# Reading an Antibody Interface on Chryseolinea Hemoglobin

The binder, an antibody Fv, covers a patch of the target made of two unlike parts. One is the loose segment at the start of the chain, which offers greasy side chains and exposed backbone. The other is a set of helical surfaces where acidic and basic side chains sit among hydrophobic ones. The target is a hemoglobin from Chryseolinea, and the sequence shown may be only one domain of it. Every structure here is modelled, and every binding effect is a computer's forecast, not a laboratory measurement.

Target, Chryseolinea hemoglobin: MKVNVFSRIPMENKHAYEILAEVVPHMKERPGMYFHPVNFNNLRLYMEGFITGLAWGPGEEGNREISRWLGKKVQRGSNVIWTAHVLALANDDEQKAWDLLFHYLEEFLKEKGNPPSKE

Starting design, VH and VL: VH: QVQLVQSGAEVKKPGASVKVSCKASGYTSTVLVISWVRQAPGQGIEWMGWIHLLLGLTNYAQKVQGRVTMTTDRSTSTAYMDLRSLRSDDTAVYYCAREAIKKVGDKYDLSAMDVWGQGTTVTVSS VL: DVVMTQSPLSLPVTLGQPASISCRSSQSLSERSPDTYLNWFQQRPGQSPRRLIYKESNRASGVPDRFSGSGSGTDFTLKISRVEAEDVGFYYCMQEYGAYPTFGGGTKVEIK

Structure prediction before any mutation:
Amino acid sequence: MKVNVFSRIPMENKHAYEILAEVVPHMKERPGMYFHPVNFNNLRLYMEGFITGLAWGPGEEGNREISRWLGKKVQRGSNVIWTAHVLALANDDEQKAWDLLFHYLEEFLKEKGNPPSKE
Amino acid sequence: QVQLVQSGAEVKKPGASVKVSCKASGYTSTVLVISWVRQAPGQGIEWMGWIHLLLGLTNYAQKVQGRVTMTTDRSTSTAYMDLRSLRSDDTAVYYCAREAIKKVGDKYDLSAMDVWGQGTTVTVSS
Amino acid sequence: DVVMTQSPLSLPVTLGQPASISCRSSQSLSERSPDTYLNWFQQRPGQSPRRLIYKESNRASGVPDRFSGSGSGTDFTLKISRVEAEDVGFYYCMQEYGAYPTFGGGTKVEIK
């Protein structure tokens, strides 16, 4: 039986999706720990940079992968990064964009942890 | 049961440094954050900073910015707070406290500062 | 910085009677979330602080039900329905909404 007070797996050994899945819920509950002031523009910029900085594996592209996924998910292609696409989907309502950003990011992560059947 | 055990009392002269340790033991879930606070004699509680244990991210209170460094050693489950250029008004009891997040159904529940260390007295005097 | 202002600074209480402690924040603690990021801590003499209330009104595990928290926006209250001798000590509110947490100045509860 494993007993772990701190994660025994160093961050550099965790898969990028796993790091995101652990951090995103904490960021949603404690946004001020990650960025200040707390607003959508700072959330978007911090999240974009955070995802860019993760060590993505072969065939994984971080923000670009999420952007392609979102385009398919809403059946509407876009040439902008997924966070800007979210703001557009919210009709520039920053409170709604905040909620949608976490909604889609959490959904993306769920799908990566439980991939759909092959076509 | 979770315990945070801190290093022993320190007596320092102005201009010196102190490094306080906070070792986690008896624990079965992931600790996401260690916060450090201090309490000067007869005073309230002052937050000093956080360290995110997974990411290594730190955020320090403005009053101590530039003089404090928080680190972790994950192999020993220990967090450290290093305070430099000590002044007499740094005399205080220093506490570590954890923050953890737990999944409850489909939601996450934050357990902010739910477990505290026993405190480390640091005395800075000429 | 989010400034937390507690009152009273000292609260002499009679055993078995109710007690109430107020905390005011310099800005709303719920603006971007359905939750309110306000906590209450108890520090008994010679001990480390312990969490009593989190997210404004949720009682931490092991905290007696005579402790309750309430409030809205910027004004918050900790209530003890019937004070017991073990309730002596200092009580602190803490916000965790801003860039970093800040504590109220504390309220000393003592039996009279």
């Amino acid at each position: 039986m494993k007993v772990n007070v701190f994660s025994r797996i160093p961050m550099e050994n965790k898969h990028a999706y796993e790091i995101l899945a652990e951090v995103v819920p904490h960021m949603k509950e404690r946004p001020g720990m990650y960025f200040h002031p707390v607003n959508f523009n700072n959330l978007r910029l911090y999240m974009e940079g955070f995802i860019t900085g993760l060590a993505w594996g072969p065939g994984e592209e971080g923000n670009r992968e999420i952007s392609r996924w979102l385009g398919k998910k809403v059946q509407r292609g876009s040439n902008v990064i997924w966070t800007a696409h979210v703001l557009a989907l919210a009709n520039d309502d920053e409170q709604k964009a905040w909620d949608l950003l976490f909604h889609y990011l959490e959904e993306f992560l769920k799908e990566k942890g439980n991939p759909p059947s092959k076509e | 049961q979770v315990q945070l055990v801190q290093s022993g009392a320190e007596v320092k002269k102005p201009g010196a440094s102190v490094k306080v340790s906070c070792k986690a033991s008896g624990y079965t879930s992931t600790v996401l954050v260690i916060s450090w606070v201090r309490q000067a004699p007869g005073q309230g509680i002052e937050w000093m900073g956080w360290i995110h244990l997974l990411l290594g991210l730190t955020n320090y209170a403005q009053k101590v910015q530039g003089r404090v460094t928080m680190t972790t050693d994950r192999s020993t489950s220990t967090a450290y707070m290093d305070l430099r250029s000590l002044r007499s008004d740094d005399t205080a009891v220093y506490y570590c406290a954890r923050e953890a997040i737990k999944k409850v159904g489909d939601k996450y529940d934050l357990s902010a500062m739910d477990v505290w260390g026993q405190g480390t007295t640091v005395t800075v005097s000429s | 910085d989010v400034v937390m202002t507690q009152s009273p600074l000292s609260l002499p209480v009679t055993l078995g009677q109710p007690a109430s402690i107020s905390c005011r924040s310099s800005q709303s603690l719920s603006e971007r979330s359905p939750d309110t990021y306000l906590n209450w801590f108890q520090q008994r003499p010679g001990q480390s602080p312990r969490r009593l209330i989190y997210k404004e009104s949720n009682r931490a595990s092991g905290v007696p039900d005579r402790f309750s928290g309430s409030g809205s926006g910027t004004d918050f209250t900790l209530k003890i329905s019937r004070v017991e001798a073990e309730d002596v000590g200092f009580y602190y509110c803490m916000q965790e909404y801003g860039a970093y947490p800040t504590f109220g100045g504390g309220t000393k509860v003592e039996i009279k």

Residues are counted sequentially along each chain as shown. In the starting design, VH L53 rests on target F6, VH L54 on target K14 and E22, and VH L55 on target V23 and F50. VH E99 forms a salt bridge with target R30. On the other side, VL K55 pairs with target E29, and VL R32 lies against target V38 and W98. This design is the first reference. Each candidate changes one or two residues of the current reference and is compared with it.

## 1. VH L110 and VL Y97

The first candidate carries two mutations, VH L110→Y and VL Y97→R. L110, in CDR-H3, packs against target E29 and R30. Y97, in CDR-L3, has no steady contact with the target. What happens when one becomes aromatic and the other positively charged?

Result: the pair is predicted to be neutral, and the reference stays. Y110 lies against the same E29 and R30, and R97 still finds no steady partner. The unchanged contacts probably account for the unchanged ranking.

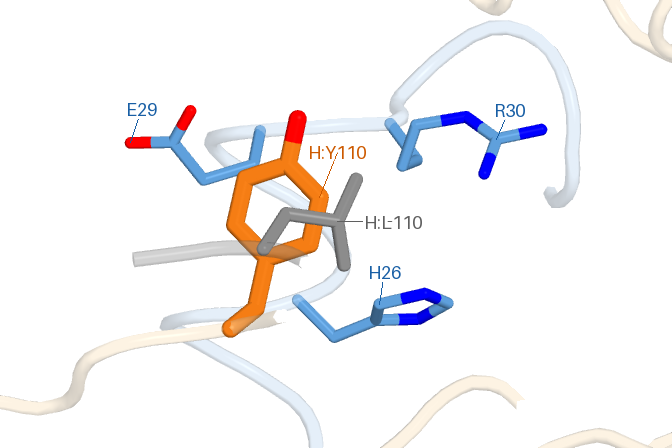
VH L110→Y beside target H26, E29 and R30, with the old side chain in gray, the new one in orange and the target's residues in blue. Only one of the repeated predictions is pictured each time, with dashes for its possible hydrogen bonds; some don't hold up in repeat predictions, and the text doesn't count them.

## 2. VH G26 and VH S29

Both mutations fall in CDR-H1: G26→N and S29→V. G26 only grazes target V5, and S29 has no lasting contact. Does a larger polar residue at one site, with a greasy one at the other, change the ranking?

Result: this candidate, too, is neutral by the model, and neither mutation is kept. N26 and V29 both lack steady target contacts, so the interface has little new to offer.

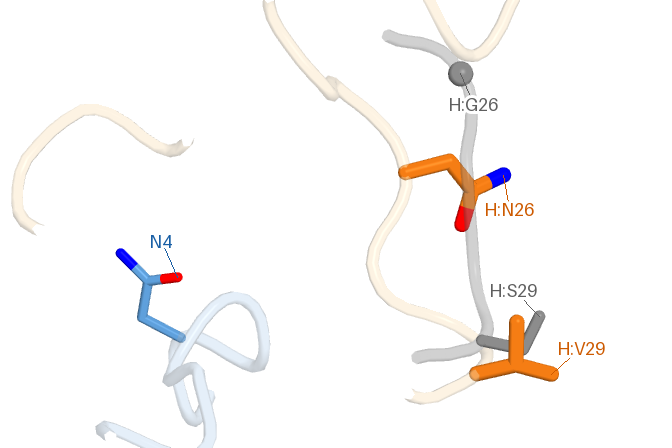
VH S29→V and VH G26→N near target N4.

## 3. VH L54 and VH L55

The mutations are L54→I and L55→E, neighbors in CDR-H2. L54 packs on target K14 and E22, while L55 packs on target V23 and F50. Can this stretch accept a reshaped hydrophobic residue next to an acidic one?

Result: the candidate ranks far worse, and the reference is unchanged. The model does not settle on a trustworthy arrangement, so the new contacts cannot be read. A likely factor is the negative charge of E55, which suits greasy V23 and F50 poorly, though the two mutations are not tested apart.

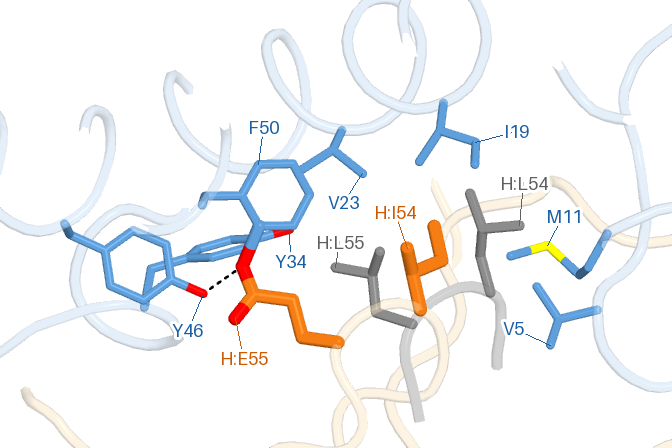
VH L54→I and VH L55→E near target V5, M11, I19, V23, Y34, Y46 and F50.

## 4. VH S29 and VL E96

Here VH S29→T joins VL E96→L. S29 has no steady target contact. E96, in CDR-L3, packs on target R30, forms a salt bridge with it, and also reaches it through a backbone hydrogen bond. What does giving up that charge pair do?

Result: the candidate is predicted to be beneficial, and both mutations carry forward in a new reference. L96 keeps the packing and the backbone hydrogen bond to R30 but loses the salt bridge. T29 just grazes target V5, and the unmutated VH V31 now packs on target F6. These contacts do not fully explain the gain, and neither mutation can claim it alone.

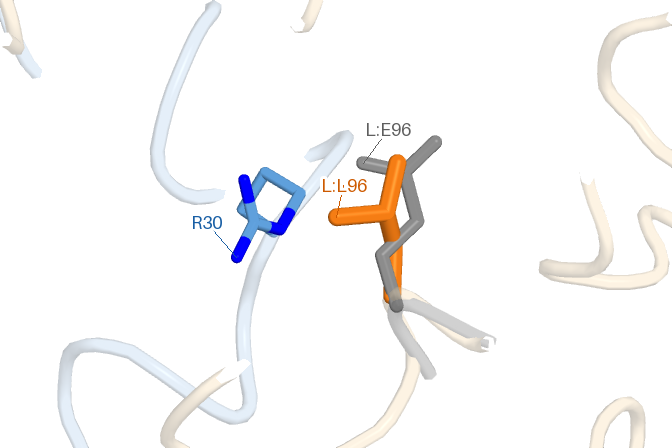
VL E96→L beside target R30.

## 5. VH T29 and VH I101

The next candidate combines T29→V in CDR-H1 with I101→Y in CDR-H3. T29 grazes target V5, and I101 packs on target H26. Is there a use for a greasier residue at the first site and an aromatic one with a hydroxyl at the second?

Result: affinity is expected to improve again, and both mutations join the reference. V29 now packs on V5. Y101 turns to target E22, packing on it and hydrogen bonding to it. VH R74, S75 and S77 also gain hydrogen bonds to the target's first residues, while VH L54 loses its contact with M11. Tyrosine's mix of ring and hydroxyl plausibly suits E22, but the gain belongs to the pair.

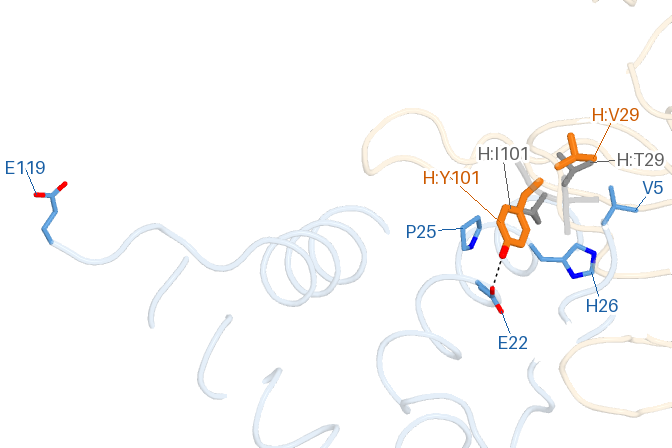
VH I101→Y and VH T29→V near target V5, E22, P25, H26 and E119.

## 6. VH V31 and VH L32

Two neighbors in CDR-H1 change, V31→I and L32→Y. V31 packs on target V5 and F6 and shares a backbone-to-backbone hydrogen bond with V5. L32 packs on target H26. Would more bulk at both sites help?

Result: the model calls this a large loss, and the reference holds. Y32 does gain contacts: it packs on E22 and H26 and hydrogen bonds to the backbone of E22. I31, however, keeps only its packing on V5, and V29 and R74 lose contacts with the target's opening segment. Those losses may outweigh what the tyrosine gains.

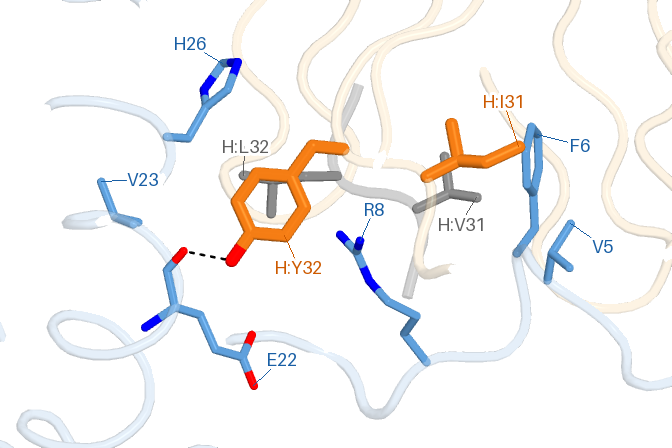
VH L32→Y and VH V31→I near target V5, F6, R8, E22, V23 and H26.

## 7. VH L54 and VH E99

This candidate pairs L54→Y in CDR-H2 with E99→P in CDR-H3. L54 packs on target K14, I19 and E22. E99 hydrogen bonds to target H26 and forms a salt bridge with target R30. Can the interface absorb an aromatic ring at one point and a proline at the other?

Result: the candidate is much less likely to bind, by the model, so neither mutation is kept. Its pose is too uncertain for contacts to be read. Proline has no charge to offer R30, which may contribute, but the pair leaves the blame undivided.

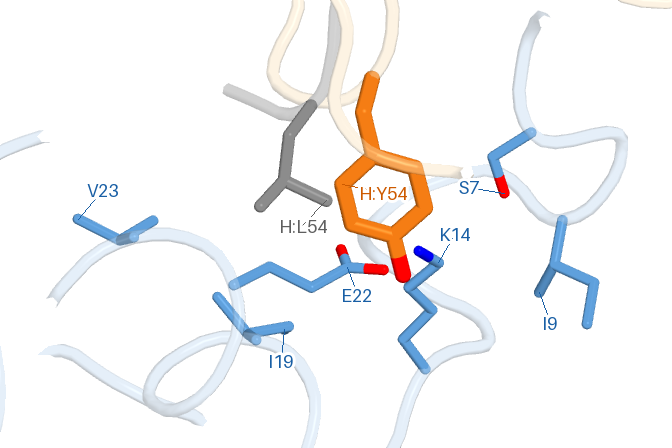
VH L54→Y, laid onto the earlier design's pose, near target S7, I9, K14, I19, E22 and V23.

## 8. VL S33 and VL L96

Both mutations are in VL: S33→G in CDR-L1 and L96→H in CDR-L3. S33 packs on target W98. L96 packs on target R30 and holds a backbone hydrogen bond to it. Does a smaller residue by the tryptophan, with a polar ring by the arginine, work?

Result: the outcome is strongly deleterious in prediction, and the reference remains. G33 has no steady contact, as expected of a residue without a side chain. H96 still packs on R30, but the backbone hydrogen bond is gone. The two effects cannot be separated.

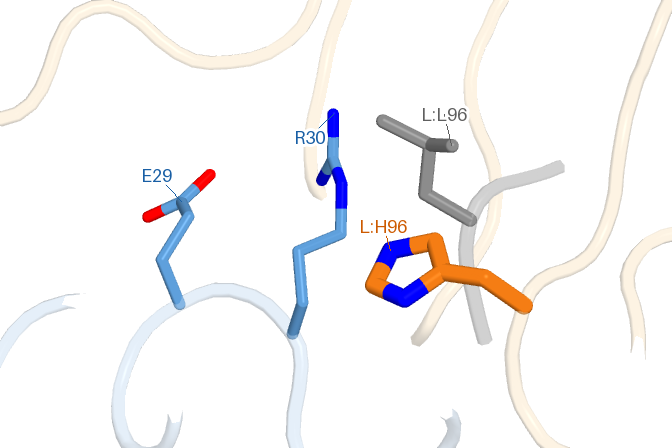
VL L96→H beside target E29 and R30.

## 9. VH Y108

A single mutation, Y108→W, changes CDR-H3. Y108 packs on target A21, E22 and P25. Is a bigger aromatic ring an advantage here?

Result: the candidate ranks worse, and Y108 stays. W108 keeps P25 but loses A21 and E22, and Y101 loses its hydrogen bond to E22. The larger ring probably fits this spot less well, and here the effect traces to one mutation.

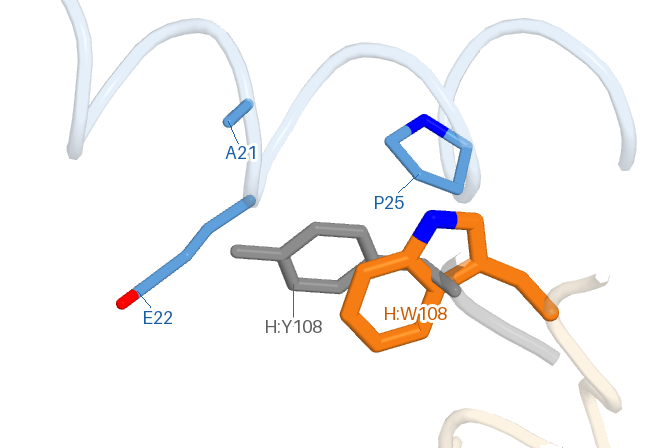
VH Y108→W beside target A21, E22 and P25.

## 10. VH L32 and VL G98

VH L32→A is combined with VL G98→I. L32 packs on target H26, and G98 only skims target R30, G32, M33 and H36. What if side-chain bulk is removed from one chain and added to the other?

Result: a predicted loss, so the reference is kept. A32 still touches H26, and I98 packs on P31 and V38 while pairing its backbone with that of G32. But the whole pose shifts, and VH V29 and V31 lose contacts with V5 and F6. New local packing evidently does not guarantee a better interface.

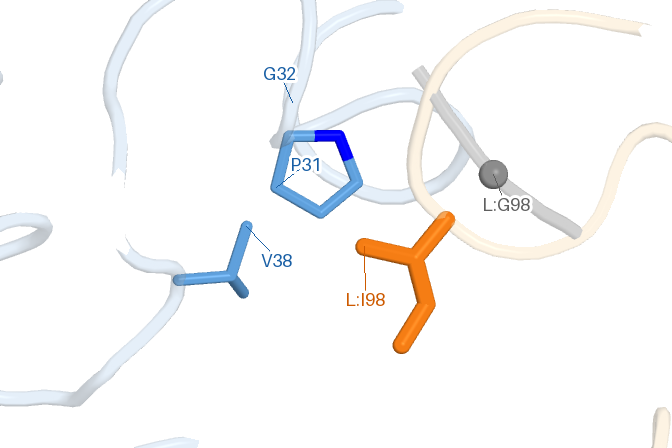
VL G98→I near target P31, G32 and V38, with the old binder laid onto the new pose.

## 11. VL Y100

One mutation, Y100→P, is made in CDR-L3. Y100 has no steady contact with the target. Does a residue that touches nothing matter?

Result: it seems to, since the candidate ranks worse and Y100 is retained. P100 touches nothing either, but nearby VL L96 loses its backbone hydrogen bond to R30. Proline restricts the backbone, so an indirect effect on the loop is a reasonable inference.

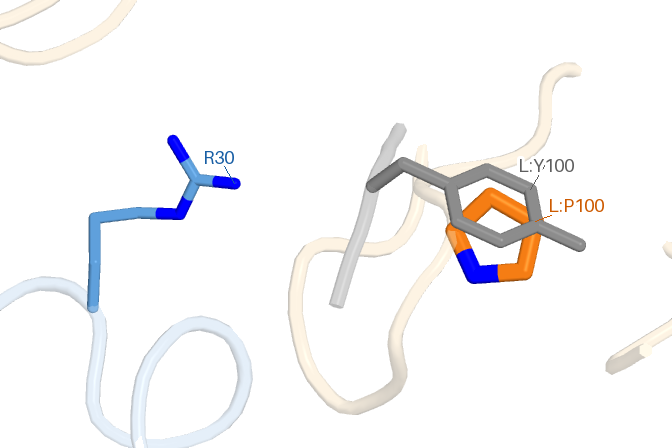
VL Y100→P near target R30.

## 12. VL R32

In CDR-L1, R32→Y is tested alone. R32 packs on target N39 and forms a salt bridge with target E94. Can an aromatic ring replace a charge pair?

Result: the mutation is expected to enhance affinity, and Y32 enters the reference. It packs on V38, N39, E94 and W98, and the backbone of neighboring VL E31 gains a hydrogen bond to Q95. The broader aromatic contact likely offsets the lost salt bridge. One blemish appears: VL D35 again sits near E29, a residue of like charge.

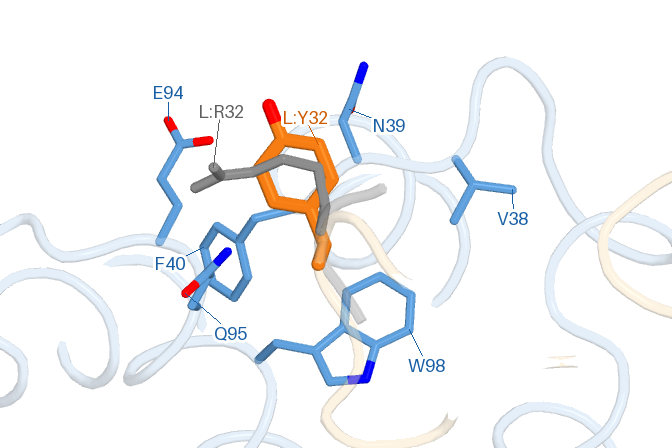
VL R32→Y near target V38, N39, F40, E94, Q95 and W98.

## 13. VH L32 and VH Y108

Now L32→T accompanies Y108→W. L32 packs on target H26, while Y108 packs on target A21 and P25. How does the interface respond to a small polar residue beside a larger ring?

Result: affinity is predicted to drop sharply, and the reference does not move. T32 has no steady contact, and W108 holds P25 but not A21. Threonine offers less greasy surface than leucine, which may add to the cost of the tryptophan.

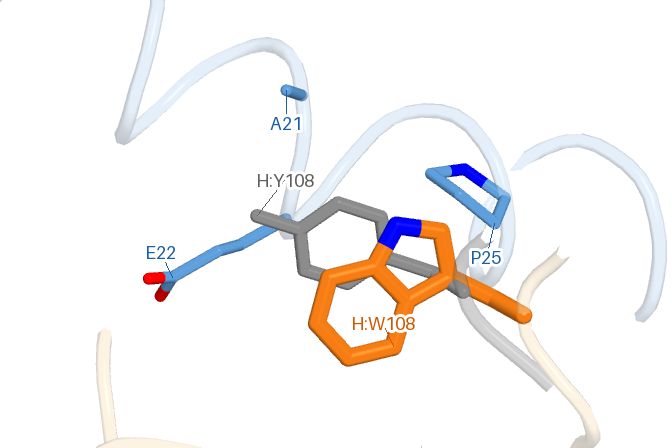
VH Y108→W beside target A21, E22 and P25.

## 14. VH L32 and VH L53

This candidate joins L32→T to L53→P in CDR-H2. L32 packs on target H26, and L53 packs on target F6. Can both leucines be replaced?

Result: the model puts this candidate far below the reference, which stands. Neither T32 nor P53 has a steady contact, and VH A24 also loses F6. Less hydrophobic packing is the likely reason, with the two shares unknown.

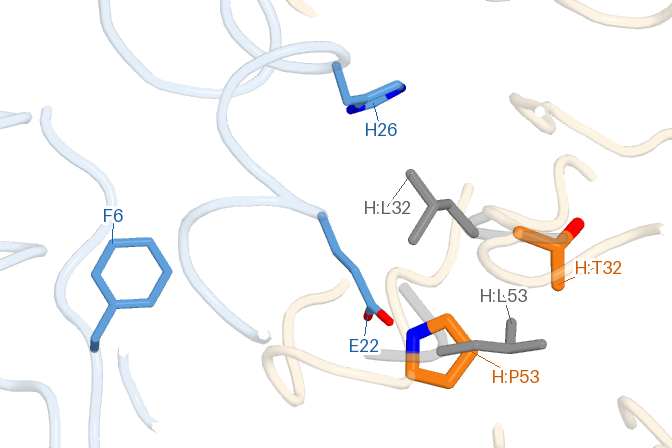
VH L32→T and VH L53→P near target F6, E22 and H26.

## The best design

The overall best is the reference set by VL R32→Y. It differs from the start by VH S29→V and I101→Y and VL R32→Y and E96→L. It ranks far better than the starting design, with moderate confidence in its predicted interface.

Final design, VH and VL: VH: QVQLVQSGAEVKKPGASVKVSCKASGYTVTVLVISWVRQAPGQGIEWMGWIHLLLGLTNYAQKVQGRVTMTTDRSTSTAYMDLRSLRSDDTAVYYCAREAYKKVGDKYDLSAMDVWGQGTTVTVSS VL: DVVMTQSPLSLPVTLGQPASISCRSSQSLSEYSPDTYLNWFQQRPGQSPRRLIYKESNRASGVPDRFSGSGSGTDFTLKISRVEAEDVGFYYCMQLYGAYPTFGGGTKVEIK

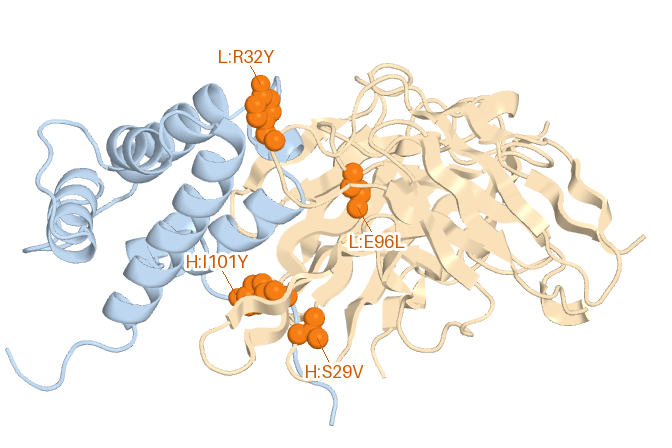
The whole final complex, with the target in pale blue, the binder in pale orange and the side chains that differ from the start as orange spheres.

## What this target wants from a binder

Along the target's opening segment, the predictions favor compact greasy residues in VH: V29 and V31 near V5, and L53 on F6. VH R74, S75 and S77 add hydrogen bonds there. VH L54 and L55 reach the neighboring helices, and every candidate that alters either one ranks far worse, though always with a second mutation. VH L32, by H26, is also best left as leucine: tyrosine, alanine and threonine all appear in losing pairs, even where contact with H26 survives.

In CDR-H3, tyrosine is favored at 101, where it meets E22, and at 108, where tryptophan alone ranks worse. VH E99 offers a charge partner for R30, and its replacement by proline appears only in a losing pair. VH L110 seems more tolerant.

In VL, the clearest lesson is Y32, whose aromatic ring suits the surface around V38 and W98. Leucine at 96 appears in a winning pair and histidine in a losing one, so leucine is the safer choice beside R30. Proline at VL 100 is best avoided, even though that position makes no steady contact. Overall, the predictions favor protecting the greasy contacts and the loop shapes behind them, and they warn against assuming that a salt bridge or a larger side chain is always better.